Designing a minibinder for an Algoriphagus response regulator receiver domain

This site on a response regulator receiver domain-containing protein from Algoriphagus posed a problem of mixed chemistry. A binder had to cover exposed isoleucine, leucine and methionine side chains while accommodating the charged and polar groups around them.

Target sequence: MLTKNNIELILVDDDEILLMILERMFIKAAPNLTIRGFESGQNALSYLAKYPRKEDRFLLVDINLKDMTGWDFLSVIEETEDPSKIIMITSSVDSNNENMAKRHPNVINFFEKPITYSIVQEILQNIEEKVEKA

Starting binder, with two helices and 92 residues: SSDSARDLRESLRDLLASRRELFREFLGFARALRAFFAAEKAADDSDGEDSEEADDKLDESFDKLATAHWAYDSARYRFLRARSRFFDALRR

Structure prediction before any mutation:
Amino acid sequence: MLTKNNIELILVDDDEILLMILERMFIKAAPNLTIRGFESGQNALSYLAKYPRKEDRFLLVDINLKDMTGWDFLSVIEETEDPSKIIMITSSVDSNNENMAKRHPNVINFFEKPITYSIVQEILQNIEEKVEKA
Amino acid sequence: SSDSARDLRESLRDLLASRRELFREFLGFARALRAFFAAEKAADDSDGEDSEEADDKLDESFDKLATAHWAYDSARYRFLRARSRFFDALRR
């Protein structure tokens, strides 16, 4: 039970430096955020299986992971019926990425690299909107 | 024959060019990272009147760091691809 806006954000990207940069940006913009980074899709999936389902969990996932595509990662999430909301990071927005996003109902948005501080704030706004009582 | 020799020469040229680009982008990233840590320290050390200005500079440094890191990561990818192509050409 979440009594104090305890949102968990999971970062999935094989770039260690990007994970460090993103963690610092998110912590500065949202100091109460619980944040955890994973360098591979498989490591993130293992964590999610060990600590299943939280209503306020969000995943920020790179399309180009080393061990699988971000879309492959989402397919596993859907098979396990994990309720987490997904935000994708991409090198470019194109019709293929838009079509793939439409096929994944848990994907709430996607953003083009580089991820700036203003984009971090926009992501947090998206997260707040989804946590808002429905 | 001469096509193979030309392919090897061209792949080496591309590899060396990508290496120069990678080094340049690494230096840009290193400068942005140093500036970020300095801005982070300044924000930590600031008091009331100065804290808003220091915080704004820290926000700017995040954007410069993110952009420089992306440029460096993109150059690294191009270098690794050029290296792979060169060694494939060399093995032929």
């Amino acid at each position: 039970m979440l009594t104090k806006n305890n949102i968990e954000l999971i970062l999935v990207d094989d770039d260690e430096i990007l994970l460090m940069i993103l963690e610092r940006m998110f912590i500065k913009a949202a100091p109460n955020l619980t944040i955890r980074g994973f360098e591979s899709g498989q490591n993130a999936l293992s964590y999610l299986a060990k600590y299943p389902r939280k209503e306020d969990r969000f995943l920020l996932v790179d399309i180009n992971l080393k061990d699988m595509t971000g879309w492959d990662f989402l397919s596993v999430i859907e098979e396990t019926e994990d309720p987490s909301k997904i935000i994708m990071i991409t090198s470019s927005v194109d019709s293929n990425n838009e079509n793939m996003a439409k096929r994944h109902p848990n994907v709430i948005n996607f953003f083009e690299k580089p991820i700036t501080y203003s984009i971090v704030q926009e992501i947090l706004q998206n997260i707040e909107e989804k946590v808002e009582k429905a | 024959s001469s096509d193979s020799a030309r392919d090897l020469r061209e792949s080496l040229r591309d590899l060396l060019a990508s290496r120069r680009e990678l080094f340049r982008e690494f230096l840009g990233f290193a400068r942005a990272l140093r500036a970020f840590f300095a801005a982070e320290k300044a924000a930590d050390d600031s008091d009331g009147e100065d804290s808003e200005e220091a915080d704004d500079k820290l926000d700017e440094s995040f954007d410069k760091l993110a952009t420089a890191h992306w440029a460096y990561d993109s150059a690294r990818y191009r270098f690794l691809r050029a290296r792979s192509r060169f060694f494939d050409a060399l093995r032929r």

All structures and outcomes were computed predictions, with nothing measured in a laboratory. Residues below belong to the binder unless assigned to the target.

1. Changing Asp59 to Trp and Phe62 to Val, both in helix 2, was predicted to be harmful. Trp59 gained packing but gave up a salt bridge to target Lys28. Phe62 had spanned target Arg24, Met25, Lys28 and Tyr117, whereas valine reached only the methionine. Either loss could have outweighed the new packing.

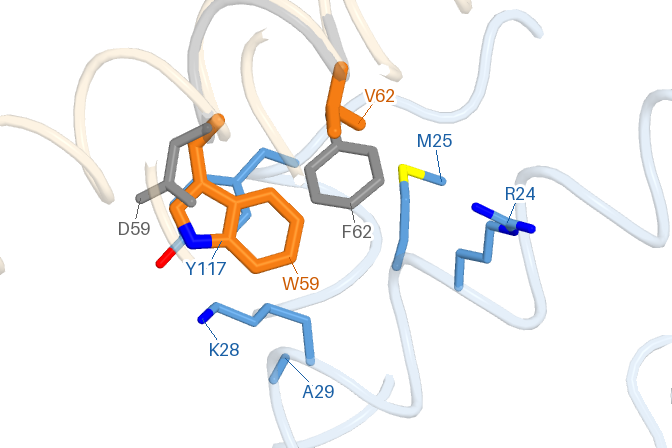
Asp59 to Trp and Phe62 to Val, old side chains gray and new orange, with target Arg24, Met25, Lys28, Ala29 and Tyr117 in blue. Dashes in these pictures mark polar contacts in a single prediction; only those that persist from model to model count as bonds in the text.

2. With Leu33 to Ile and Glu40 to Gln in helix 1, predicted binding was weaker. Neutral glutamine could not keep the salt bridge to target Arg24, and Ile33 made no stable contact. The binder shifted, losing packing against target Lys28 and Tyr117.

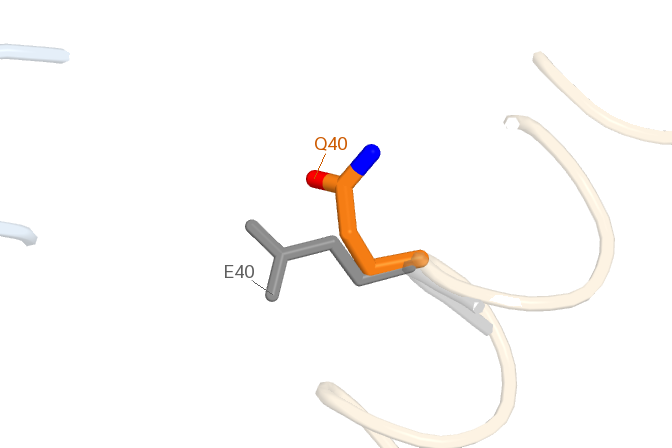
Glu40 to Gln, with the old binder superimposed on the new pose.

3. Leu33 to Val, Phe37 to Trp and Phe62 to Met were predicted to be harmless, but were not kept. Positions 33 and 37 lost only glancing contacts. Methionine still lay against target Met25, Lys28 and Tyr117, apparently replacing enough of the ring's surface in this pose.

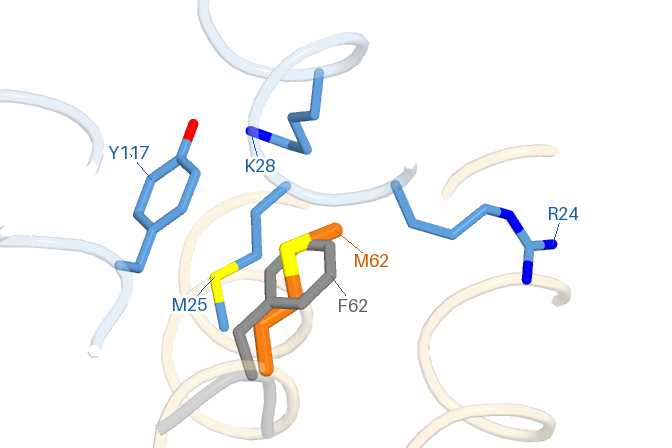
Phe62 to Met beside target Arg24, Met25, Lys28 and Tyr117.

4. Phe37 to Asn with Ala66 to Val was expected to enhance affinity, and this variant became the best design so far. Alanine had only grazed the target, while valine settled against target Ile21; Asn37 made no lasting contact. The binder moved, bringing Leu33, Phe36 and Phe62 onto target Ile17, Met20 and Ile21 respectively, and giving up packing on target Lys28 and Tyr117. Fuller coverage of the hydrophobic patch probably helped, although neither change was tested alone.

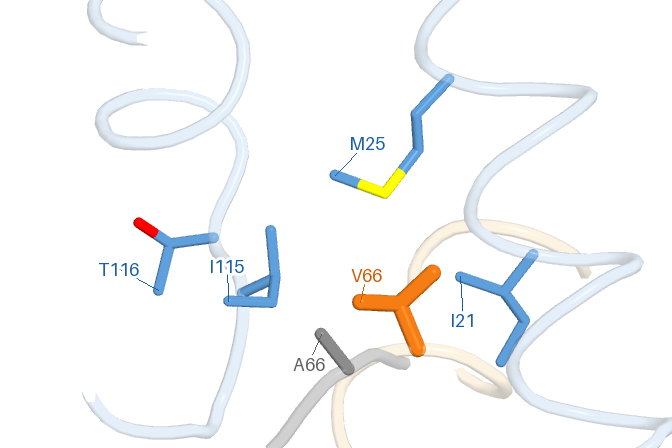
Ala66 to Val among target Ile21, Met25, Ile115 and Thr116.

5. A variant with Phe36 to Tyr, Phe62 to Leu and His69 to Trp was inferior by the score. Tryptophan preserved the histidine's packing but lost its hydrogen bond to target Asp15, and Leu62 no longer reached target Ile21 or Met25. A new hydrogen bond from Tyr36 to target Arg24 apparently did not compensate.

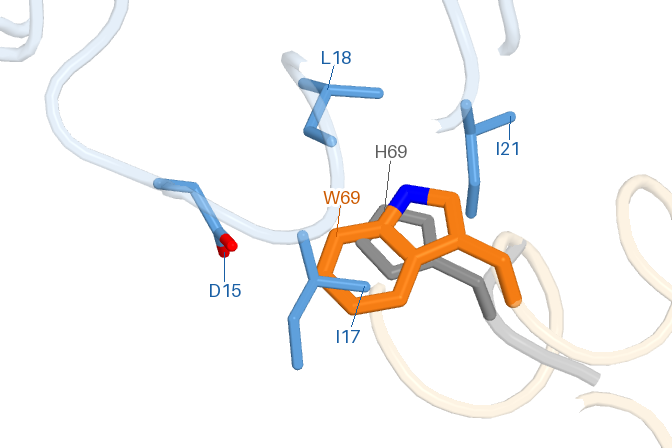
His69 to Trp with target Asp15, Ile17, Leu18 and Ile21.

6. Predicted affinity was far lower after Phe29 to Tyr and Asp63 to Ile. Phe29 had rested on target Ile17, and Asp63 had hydrogen-bonded to target Tyr117. The variant could not be placed reliably, so any cost of adding a hydroxyl beside hydrocarbon, or of removing a polar partner, remained conjecture.

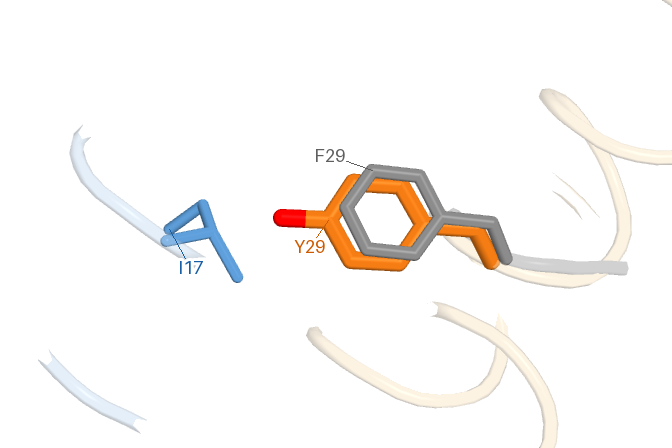
Phe29 to Tyr near target Ile17.

7. Leu33 to Met, Val66 to Ser and Tyr77 to Asn were expected to reduce affinity. Position 66 exchanged packing on target Ile21 for a hydrogen bond to the backbone of target Ile115, and position 77 lost target Ser91 and Ser92. As the binder shifted, position 33 moved from target Ile17 to target Met20, and Phe62 left target Ile21. Poorer coverage of these isoleucines was a plausible cause.

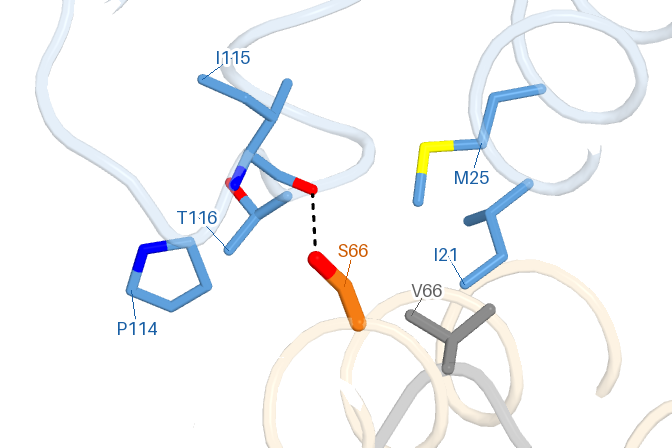
Val66 to Ser with target Ile21, Met25, Pro114, Ile115 and Thr116.

8. Predicted binding weakened with Leu33 to Lys, Leu58 to Ala and Asp63 to Gly. Lysine still touched target Ile17, but brought a charge near a nonpolar surface. The two truncations removed packing on target Arg24 and the hydrogen bond to target Tyr117, and glycine may also have loosened helix 2.

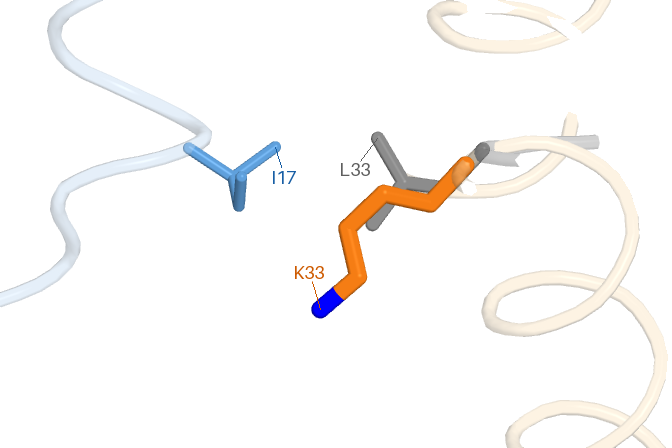
Leu33 to Lys beside target Ile17.

9. Changing both Phe36 and Phe62 to Ile was predicted to be very harmful. Between them, the rings had covered target Met20, Ile21, Arg24 and Met25. Shorter, branched side chains may have lacked the reach, but no dependable model of the complex emerged to show this.

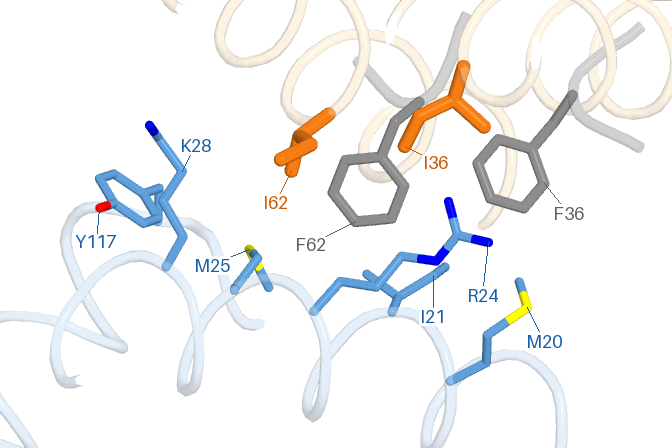
Phe36 to Ile and Phe62 to Ile with target Met20, Ile21, Arg24 and Met25.

10. Phe62 to Tyr with Asp63 to Arg was far inferior by the score, and the binder's placement was uncertain. In the earlier pose, these changes would have put a hydroxyl near target Ile21 and Met25, and replaced the acidic partner of target Tyr117 with a long cation. Either might have fitted poorly.

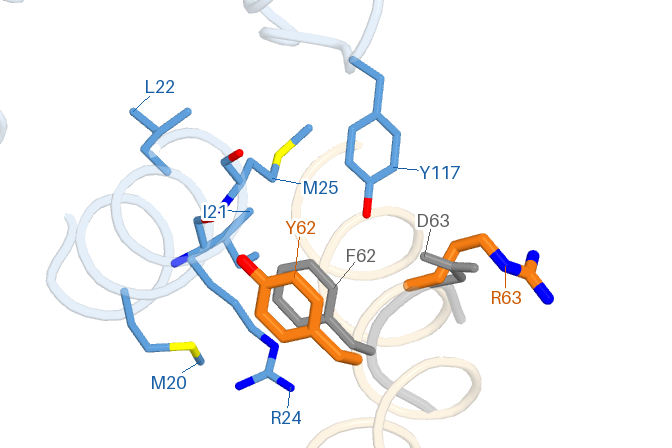
Phe62 to Tyr and Asp63 to Arg, overlaid on the earlier pose, with target Ile21, Arg24, Met25 and Tyr117.

11. Phe36 to Tyr, Asp59 to Glu and Leu65 to Val gave much weaker predicted binding. Phe36 had lain against target Met20, Asp59 had formed a salt bridge with target Arg24, and Leu65 had brushed target Met20 and Ile21. Without a trustworthy pose, the large cost of these conservative changes went unexplained.

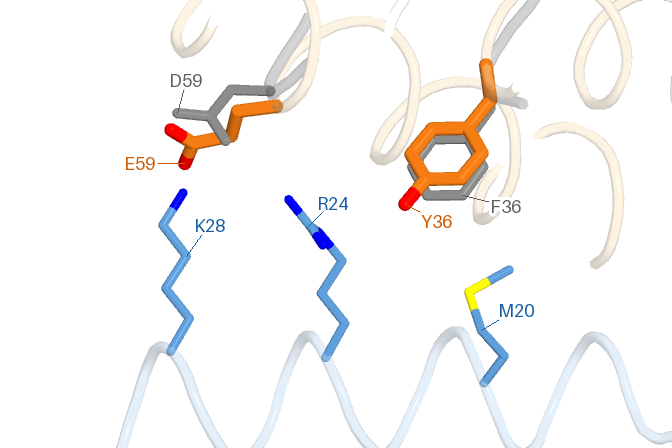
Phe36 to Tyr and Asp59 to Glu, overlaid on the earlier pose, with target Met20, Arg24 and Lys28.

12. Leu58 to Ile and Phe62 to Met were expected to reduce affinity greatly. Position 58 moved from target Arg24 to target Lys28, and Met62 retained only target Met25. The binder shifted, and Leu33, Phe36 and Tyr77 lost packing, although Leu65 and Val66 gained some. Methionine had been tolerated in variant 3, so the cost may have depended on the newer pose or on Ile58.

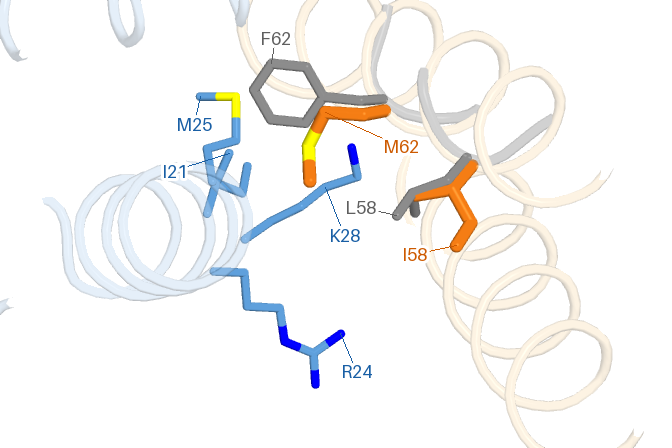
Leu58 to Ile and Phe62 to Met, with the old binder superimposed on the new pose, beside target Ile21, Arg24, Met25 and Lys28.

13. For Leu58 to Asn with Asp63 to Ile, predicted affinity was lower. Asparagine only skimmed target Arg24, where leucine had packed, and isoleucine could not hydrogen-bond to target Tyr117. As in variant 8, at least one of these contacts seemed to matter.

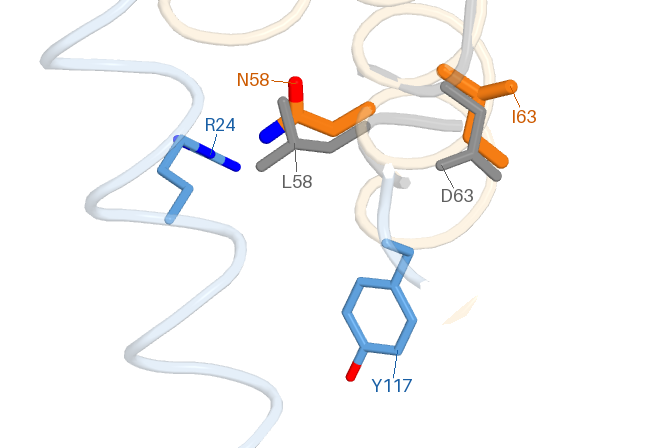
Leu58 to Asn and Asp63 to Ile with target Arg24 and Tyr117.

14. Ala39 to Ser, Asp63 to Glu and Asp73 to Val were predicted to be helpful, and all three entered the best design so far. Valine removed a negative charge close to target Asp15, probably relieving repulsion. The longer Glu63 kept the hydrogen bond to target Tyr117 and added packing against it, while Ser39 made no stable contact. Val66 also gained target Met25, and Trp70 gained target Lys113. The individual contributions could not be separated.

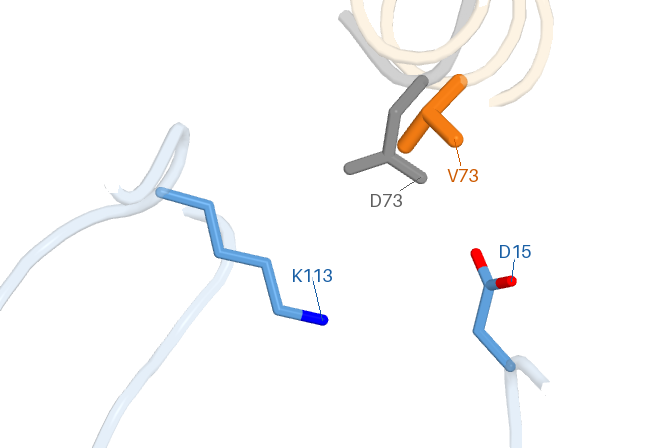
Asp73 to Val near target Asp15 and Lys113.

15. Asp45 to Ala and Tyr77 to Met left predicted binding about the same and were not adopted. Position 45 did not engage the target in either form. Methionine kept the packing on target Ser91 without the tyrosine's hydrogen bond, suggesting that this bond contributed little.

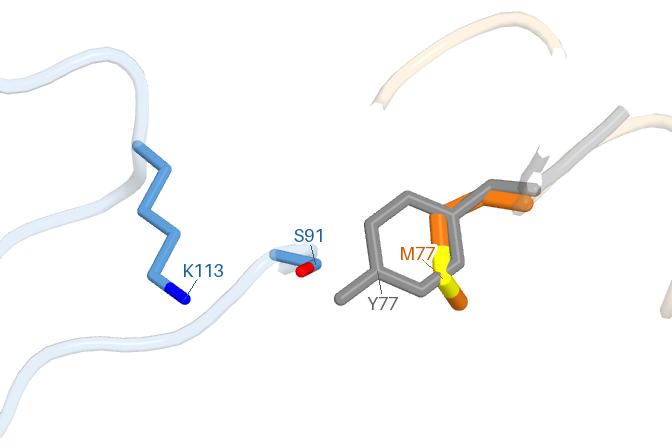
Tyr77 to Met beside target Ser91 and Lys113.

16. Tyr77 to Met, now with Phe86 to Tyr, was predicted to be harmless, and the best design so far stood. Met77 again lay against target Ser91, and neither ring at position 86 made lasting contact. Packing alone appeared sufficient at position 77.

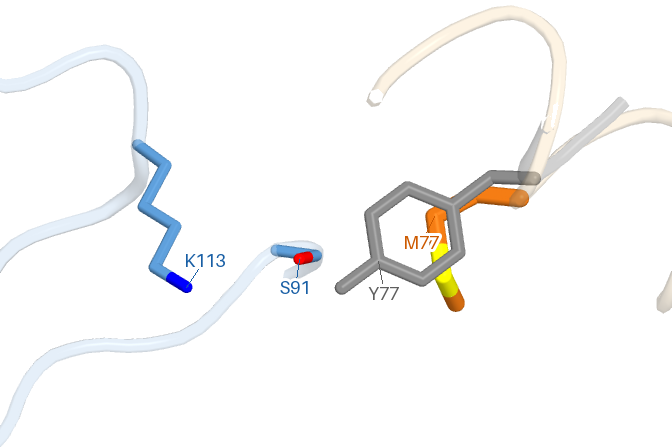
Tyr77 to Met in this variant, with target Ser91 and Lys113.

17. After Glu63 to Ile, Trp70 to Arg and Val73 to Ala, predicted affinity was far lower, and no reliable pose was found. Isoleucine could not supply the hydrogen bond to target Tyr117, and arginine would have put a positive charge where tryptophan had met target Lys113 and Pro114. Both were plausible costs, whereas Val73 had only grazed target Asp15.

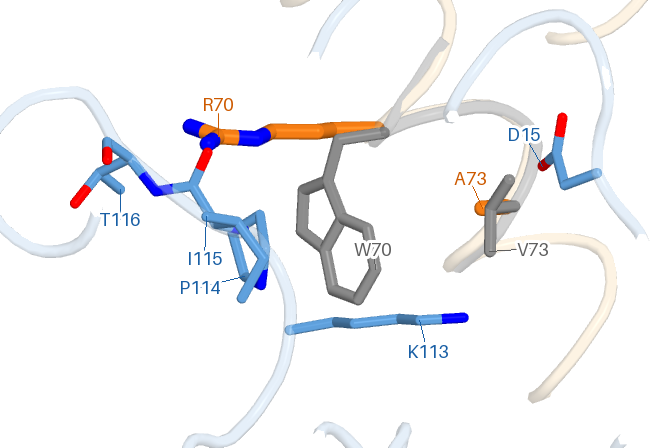
Trp70 to Arg and Val73 to Ala, overlaid on the earlier pose, with target Asp15, Lys113 and Pro114.

18. Ala30 to Ile, Trp70 to Gly and Ser74 to Thr were about neutral by the score and were not retained. Glycine lost the tryptophan's packing on target Lys113 and Pro114, Thr74 only brushed that proline, and Ile30 made no stable contact. New packing of Val73 on target Lys113 and Tyr77 on target Ser92 may have compensated, or the tryptophan may have contributed little.

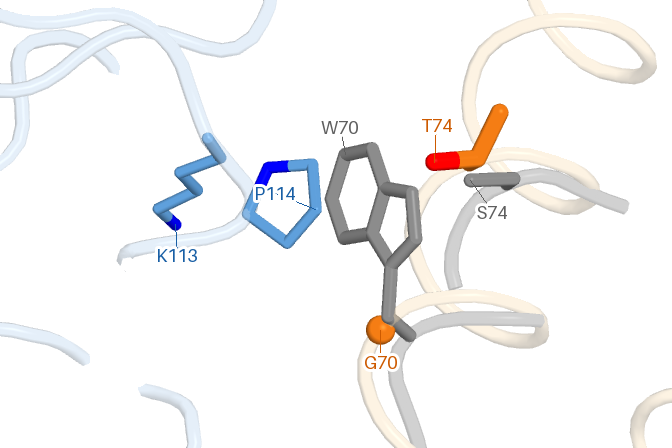
Trp70 to Gly and Ser74 to Thr with target Lys113 and Pro114.

The best design overall was variant 14, carrying Phe37 to Asn, Ala39 to Ser, Asp63 to Glu, Ala66 to Val and Asp73 to Val. Its interface was modelled with confidence, and its predicted binding was far stronger than that of the starting binder.

Final sequence: SSDSARDLRESLRDLLASRRELFREFLGFARALRAFNASEKAADDSDGEDSEEADDKLDESFEKLVTAHWAYVSARYRFLRARSRFFDALRR

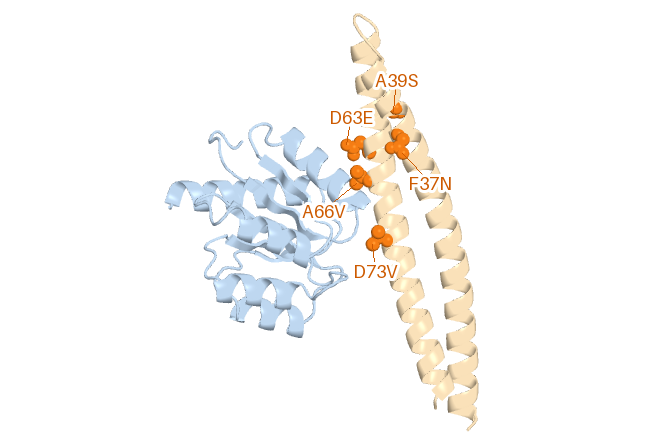
The whole final complex, with the target pale blue, the binder pale orange and side chains that differ from the start as orange spheres.

The predictions favored broad nonpolar coverage of target Ile17, Met20, Ile21 and Met25, supplied by phenylalanines at 29, 36 and 62 together with Leu33 and Val66, and extended by Leu58 against target Arg24. At the edges they favored His69 hydrogen-bonding to target Asp15, an uncharged residue at 73 near that same acid, and an acidic side chain at 63, glutamate in the best design, for target Tyr117. Position 77 accepted tyrosine or methionine, and position 70 tolerated glycine in one combination. The predictions disfavored variants that shrank or hydroxylated the central phenylalanines (apart from one with Met62), put serine at 66, removed the acid at 63, or placed a positive charge beside target Ile17 or Lys113. Because every variant combined changes, each preference at a single position remained an inference.